# Substitutions in a nanobody against a Rotaria Apple domain-containing protein

The starting design is a 124-residue nanobody directed at an Apple domain-containing protein from Rotaria sp. Silwood2. All structures and outcomes here are computed predictions, untested by experiment.

Target sequence: MIMSSMIDVEFRCPNASCYPLAKISVSRLLYCQTACLAQERCRTINFHQSNNLCELFAEVPDNNDTILANTGTVLMTIIDGTRVPFD

Starting design: QVQLVESVGGLVQPGDSLRLSCAASGPTFSKYAFAWFRQVPGKEREFVSHILSKIFAMYADSVEGRFTISRDSAKRTVYLQMNTLAPEDTAAYYCAAIRKYSGFIFDEDDYASWGQGTLVTVSS

Numbering is sequential along each chain, without an antibody scheme. The binder's CDR2 loop lies against the target helix bearing Leu30, Tyr31, Thr34 and Leu37. CDR3 forms backbone hydrogen bonds with target Ala38 and Glu40, and framework Glu64 makes a salt bridge with target Arg28. Each round modifies the working design, the best obtained so far.

## Round 1: Ser53Ile

Ser53Ile replaces a CDR2 serine that rests against target Phe86. Once it is introduced, the predicted interaction weakens sharply. The variant has no reliable placement on the target, perhaps because a branched side chain needs more room than this site offers. The starting design is kept.

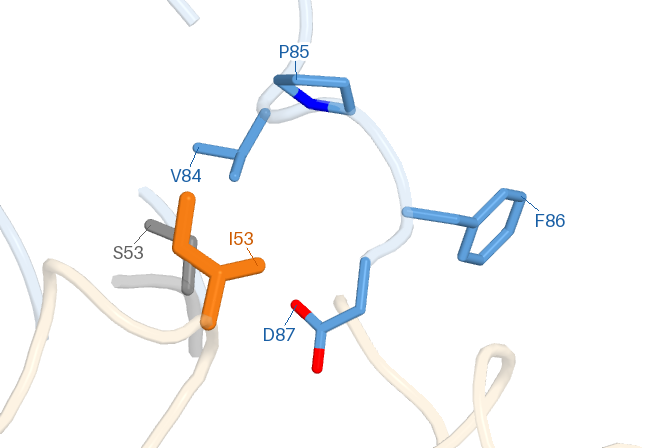
Ser53Ile near target Pro85 and Phe86, with the old side chain gray, the new one orange and target residues blue. Throughout, dashed lines are the polar contacts of just the one model drawn; a bond that most other predictions lack is treated as absent in the text.

## Round 2: Tyr59Trp

Tyr59Trp enlarges a CDR2 ring that contacts target Tyr31. Set against the working design, the variant is inferior in predicted binding and is dropped. Its position on the target is uncertain, so poor fit of the larger indole is only a possible explanation.

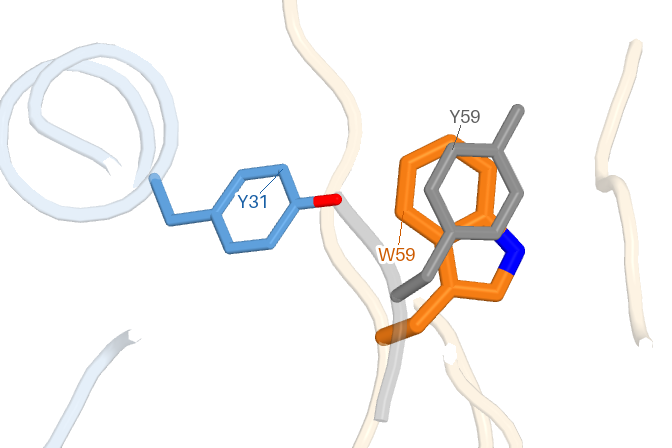
Tyr59Trp beside target Tyr31.

## Round 3: Ser53Leu and Ile105Tyr

Ser53Leu changes the serine facing target Phe86, and Ile105Tyr a CDR3 residue touching target Ala35. Bearing both, the binder is predicted to bind far less strongly and is discarded. No dependable pose emerges. Crowding at position 53 would agree with round 1, although Tyr105 may also contribute.

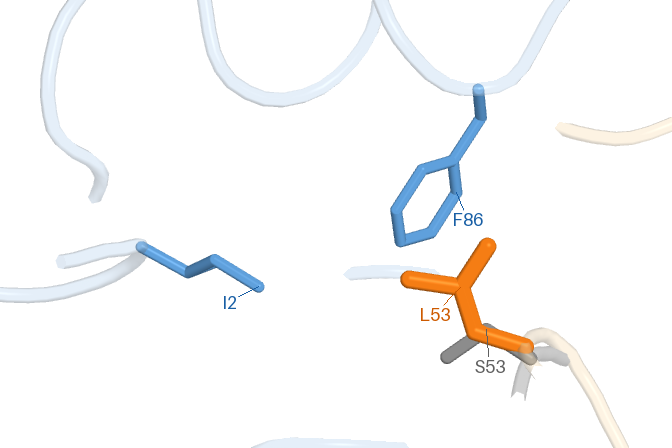
Ser53Leu overlaid on the working design's pose, with target Ile2 and Phe86.

## Round 4: Ile55Leu and Ala57Leu

Ile55Leu and Ala57Leu alter peripheral CDR2 residues: both graze target Leu30, and Ala57 also grazes Tyr31 and Thr34. For predicted binding, the pair is beneficial and enters the working design.

Leu55 remains marginal, while Leu57 makes a backbone hydrogen bond to target Thr34. Binder Tyr101 gains contact with target Pro85, and binder Lys100 loses target Phe86. The loop may sit better on the helix, but neither substitution can be credited alone.

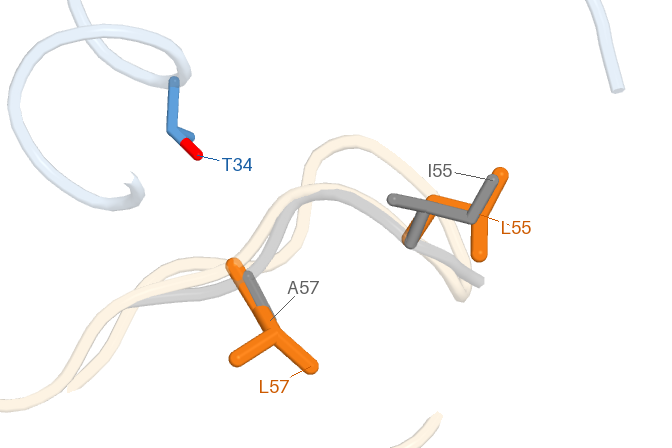
Ala57Leu and Ile55Leu, with target Thr34.

## Round 5: Leu55Arg and Asp110Gly

Leu55Arg changes a residue that only brushes target Leu30, and Asp110Gly a CDR3 residue with no persistent target contact. Together they help predicted binding, and both are carried forward. Neither adds a contact, and binder Tyr101 loses target Pro85, so the contacts leave the gain unexplained.

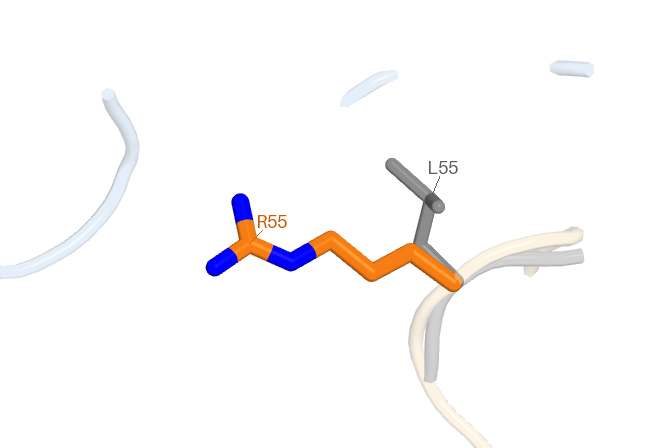
Leu55Arg, with no target residue near enough to be drawn.

## Round 6: Leu52Asn and Tyr101Trp

Leu52Asn replaces a CDR2 leucine lying against target Leu37. Tyr101Trp enlarges a CDR3 residue that contacts target Glu40, Arg83 and Val84 and bonds, backbone to backbone, with Ala38 and Glu40. Once both are introduced, the modelled interaction weakens greatly, and the pair is rejected. The variant cannot be placed with confidence. A polar amide on a hydrophobic patch or an oversized ring could be responsible.

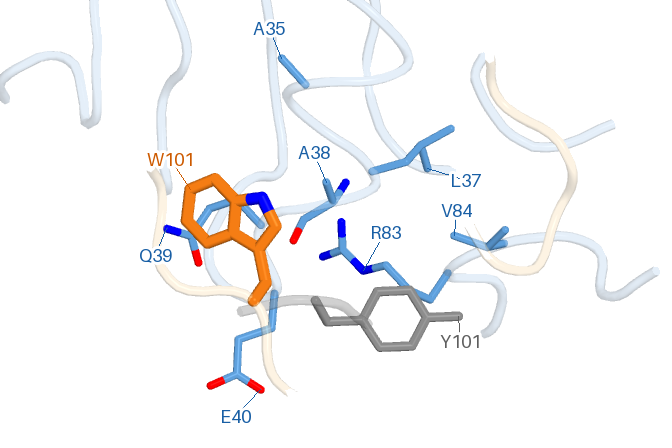
Tyr101Trp overlaid on the working design's pose, with target Ala38, Glu40, Arg83 and Val84.

## Round 7: Phe56Ser and Leu57Phe

Phe56Ser removes a CDR2 ring covering target Ile2, Leu30, Thr34 and Leu37, while Leu57Phe changes the residue hydrogen-bonded to Thr34. Compared with the working design, the variant shows inferior predicted binding and is not kept.

Ser56 retains only Thr34. Phe57 keeps the backbone bond and reaches Leu30, which apparently does not make up for the lost hydrophobic coverage.

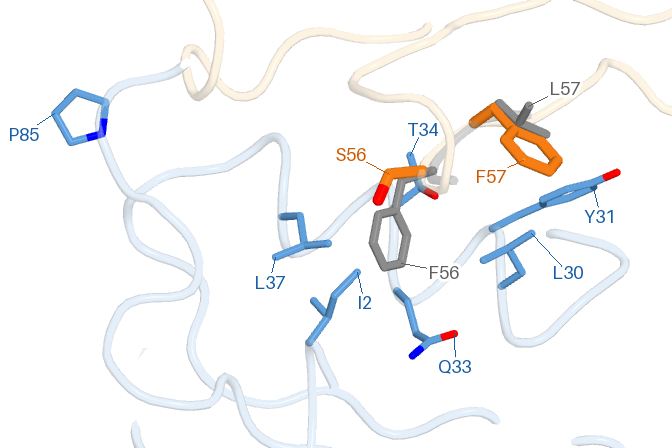
Phe56Ser and Leu57Phe, with target Ile2, Leu30, Thr34 and Leu37.

## Round 8: Ile105Pro

Ile105Pro replaces a CDR3 isoleucine that now touches target Ala35 and Ala38. With this substitution, the binder is predicted to bind far more strongly and becomes the working design.

Pro105 touches the same alanines, and contacts appear elsewhere: binder Met58 with target Ala35, binder Tyr101 with target Phe86, and binder Phe104 with target Leu21. Proline restricts backbone rotation and may hold CDR3 in a shape that seats the surrounding residues better.

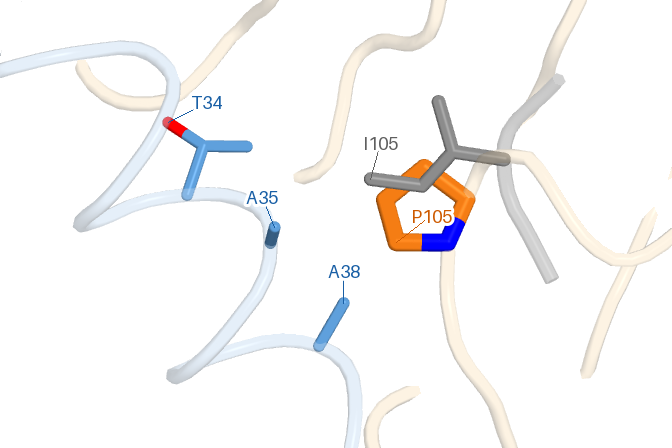
Ile105Pro against target Thr34, Ala35 and Ala38.

## Round 9: Arg55His and Tyr101Phe

Arg55His alters the residue skimming target Leu30. Tyr101Phe removes the hydroxyl from a ring contacting target Leu37, Arg83 and Phe86. In terms of predicted binding, the pair is roughly neutral, and the working design stands.

His55 stays peripheral. Phe101 preserves the backbone bonds to target Ala38 and Glu40 and lies against Arg83, Val84 and Pro85, suggesting that the hydroxyl is dispensable.

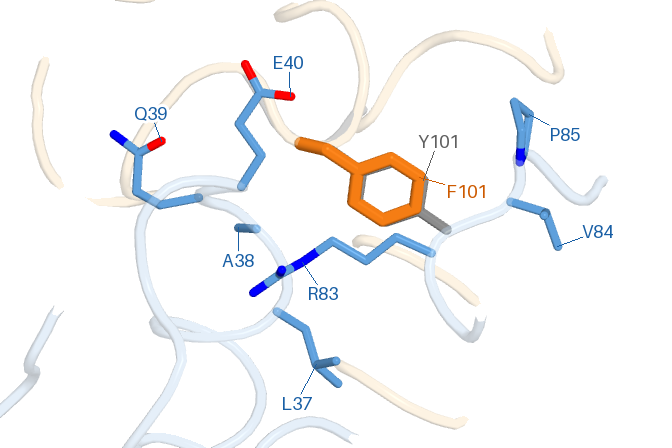
Tyr101Phe among target Ala38, Glu40, Arg83, Val84 and Pro85.

## Round 10: Gly103Asp

Gly103Asp adds a side chain to a CDR3 residue whose backbone bonds with that of target Ala38. The substitution hurts predicted binding and is dropped. Asp103 forms a hydrogen bond to target Gln39 but loses the one to Ala38. Glycine probably permits a close approach or a backbone conformation that aspartate does not.

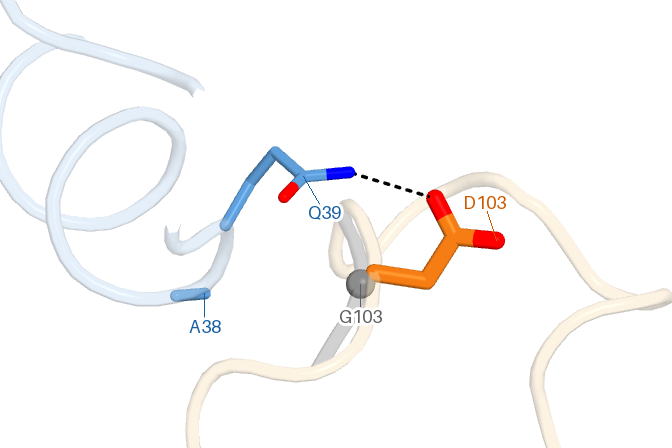
Gly103Asp beside target Ala38 and Gln39.

## Round 11: Leu52Ile and Gly103Phe

Leu52Ile changes the residue on target Leu37, and Gly103Phe the glycine bonded to target Ala38. With both introduced, the computed interaction weakens, and neither is kept.

Ile52 contacts target Thr34, Leu37 and Ala38, whereas Phe103 loses the backbone bond and only skims Ala38 and Gln39. The parallel with round 10 points to position 103, though Ile52 is not tested separately.

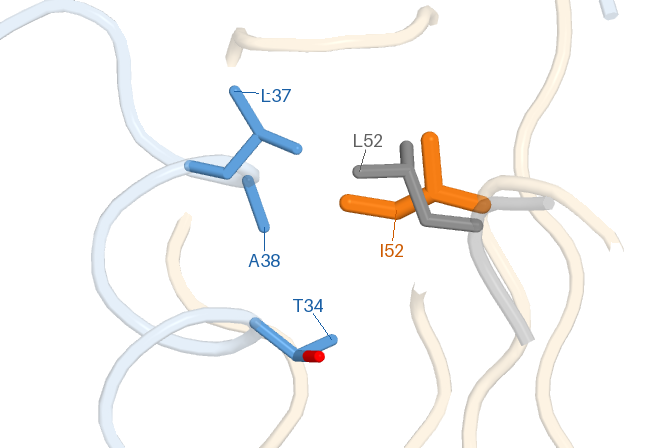
Leu52Ile against target Thr34, Leu37 and Ala38.

## Round 12: Tyr101Leu and Pro105Ser

Tyr101Leu removes the ring contacting target Leu37, Arg83 and Phe86, and Pro105Ser the proline on target Ala35 and Ala38. Against the working design, this variant is far inferior in predicted binding and is discarded. It finds no well-defined pose. Lost aromatic packing, a looser loop or both could account for this.

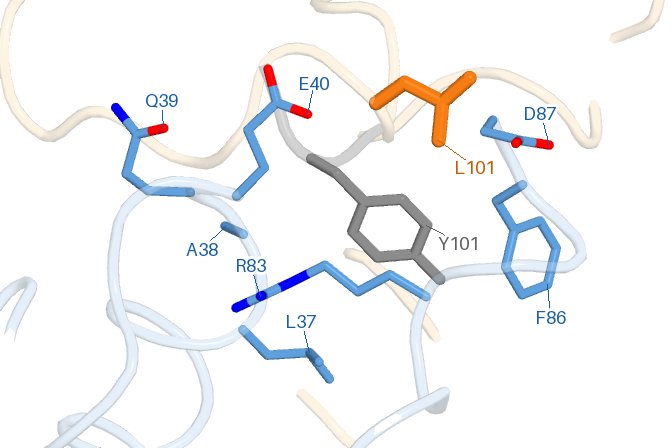
Tyr101Leu overlaid on the working design's pose, with target Leu37, Arg83 and Phe86.

## Round 13: Leu57Ile

Leu57Ile swaps isomers at the residue hydrogen-bonded to target Thr34. Carrying it, the binder has essentially unchanged predicted affinity, and Leu57 is retained. The bond persists, although binder Met58 loses target Ala35. A bond made through the backbone plausibly depends little on side-chain branching.

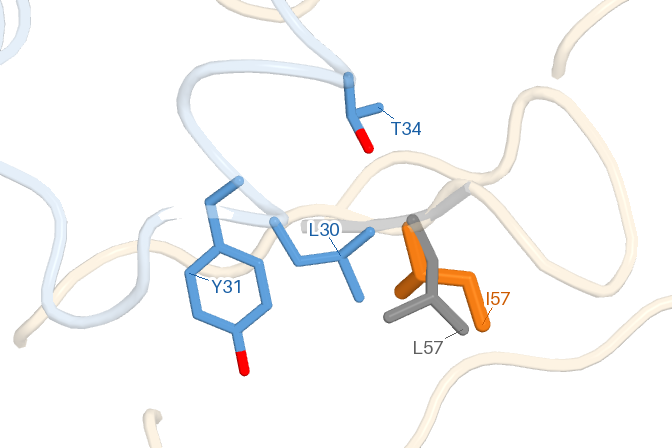
Leu57Ile near target Leu30, Tyr31 and Thr34.

## Round 14: Phe56Asn and Phe106Val

Phe56Asn replaces the ring on target Ile2, Leu30, Thr34 and Leu37, and Phe106Val a CDR3 ring on target Ala22 and Ile24. For predicted binding, the combination is highly detrimental and is rejected.

Asn56 merely brushes target Thr34, Leu37 and Phe86, and Val106 hardly reaches Ile24. Binder Leu57 loses its bond to Thr34, while binder Asp61 gains one to target Ser27. Reduced hydrophobic packing in both loops is the likely cause.

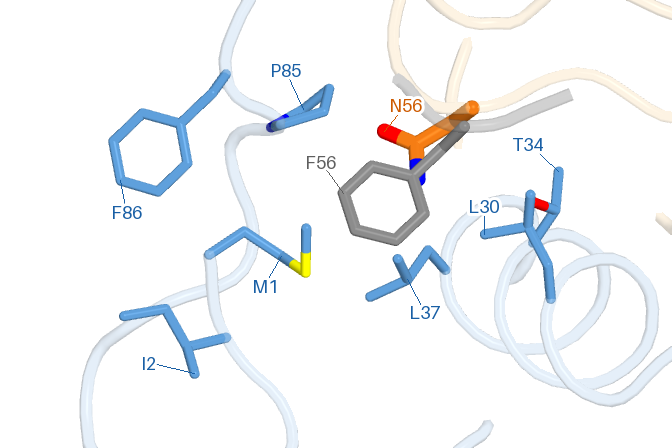
Phe56Asn near target Ile2, Leu30, Thr34, Leu37 and Phe86.

## Round 15: Tyr101Phe and Pro105Leu

Tyr101Phe again modifies the ring on target Leu37, Arg83 and Phe86, this time with Pro105Leu at the residue on target Ala35 and Ala38. The pair severely hurts predicted binding and is dropped.

Phe101 keeps its backbone bonds, and Leu105 touches both alanines and target Thr34. However, binder Phe104 loses target Ala35, and binder Phe106 loses target Ala22. Since Phe101 is tolerated in round 9, loss of the proline's hold on the loop is the likelier cause.

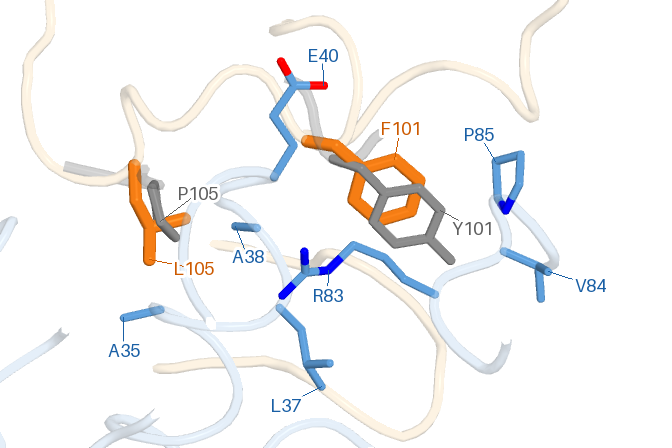
Tyr101Phe and Pro105Leu, with target Ala35, Leu37, Ala38 and Arg83.

## Round 16: Phe56Met

Phe56Met places a flexible chain where the ring covers target Ile2, Leu30, Thr34 and Leu37. Once it is introduced, the predicted interaction persists about unaltered, and Phe56 stays. Met56 keeps these contacts and adds target Gln33. With rounds 7 and 14, this suggests that the site needs hydrophobic bulk, which need not be aromatic.

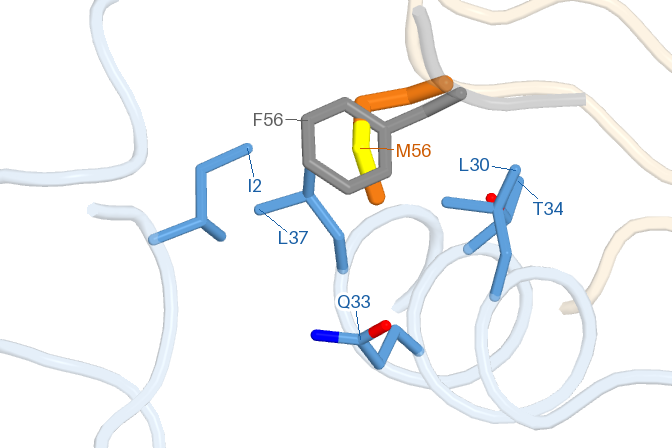
Phe56Met against target Ile2, Leu30, Gln33, Thr34 and Leu37.

## The final design

The best design is that of round 8, carrying Ile55Arg, Ala57Leu, Ile105Pro and Asp110Gly relative to the start. Its predicted binding is far better than the starting design's, and its interface is modelled with confidence.

Final design: QVQLVESVGGLVQPGDSLRLSCAASGPTFSKYAFAWFRQVPGKEREFVSHILSKRFLMYADSVEGRFTISRDSAKRTVYLQMNTLAPEDTAAYYCAAIRKYSGFPFDEDGYASWGQGTLVTVSS

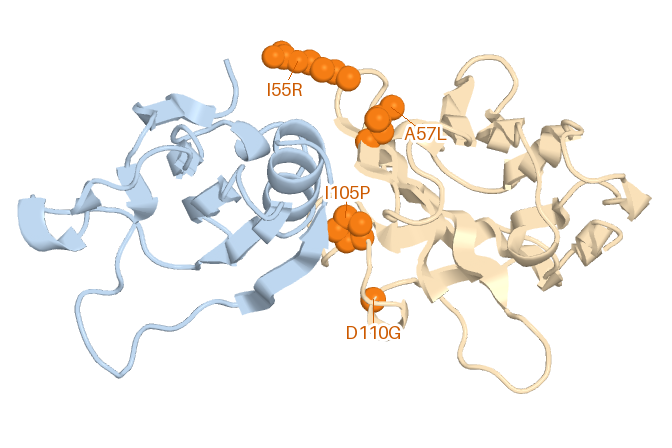
The final complex, with the target pale blue, the binder pale orange and the side chains that differ from the start as orange spheres.

## What the target wants from a binder

The predictions favor hydrophobic coverage of the target helix from Leu30 to Ala38, secured by backbone hydrogen bonds. In CDR2, this means a large nonpolar side chain at binder position 56, phenylalanine or methionine, and leucine or isoleucine at 57, bonded to target Thr34. Binder Leu52 covers target Leu37, while binder Met58, Tyr59 and Glu64 meet target Tyr31. Position 55 is peripheral and appears permissive.

In CDR3, the predictions favor tyrosine or phenylalanine at 101 against target Arg83, and glycine at 103, preserving the backbone bonds from residues 101 to 103 to target Ala38 and Glu40. Proline at 105, over target Ala35 and Ala38, gives the clearest single gain. The flanking Phe104 and Phe106 cover target Leu21, Ala22 and Ile24.

The models disfavor isoleucine at 53, tryptophan at 59 and aspartate at 103. Judging from paired substitutions only, they also argue against small polar residues at 56, a bulky ring at 103 and replacing Pro105.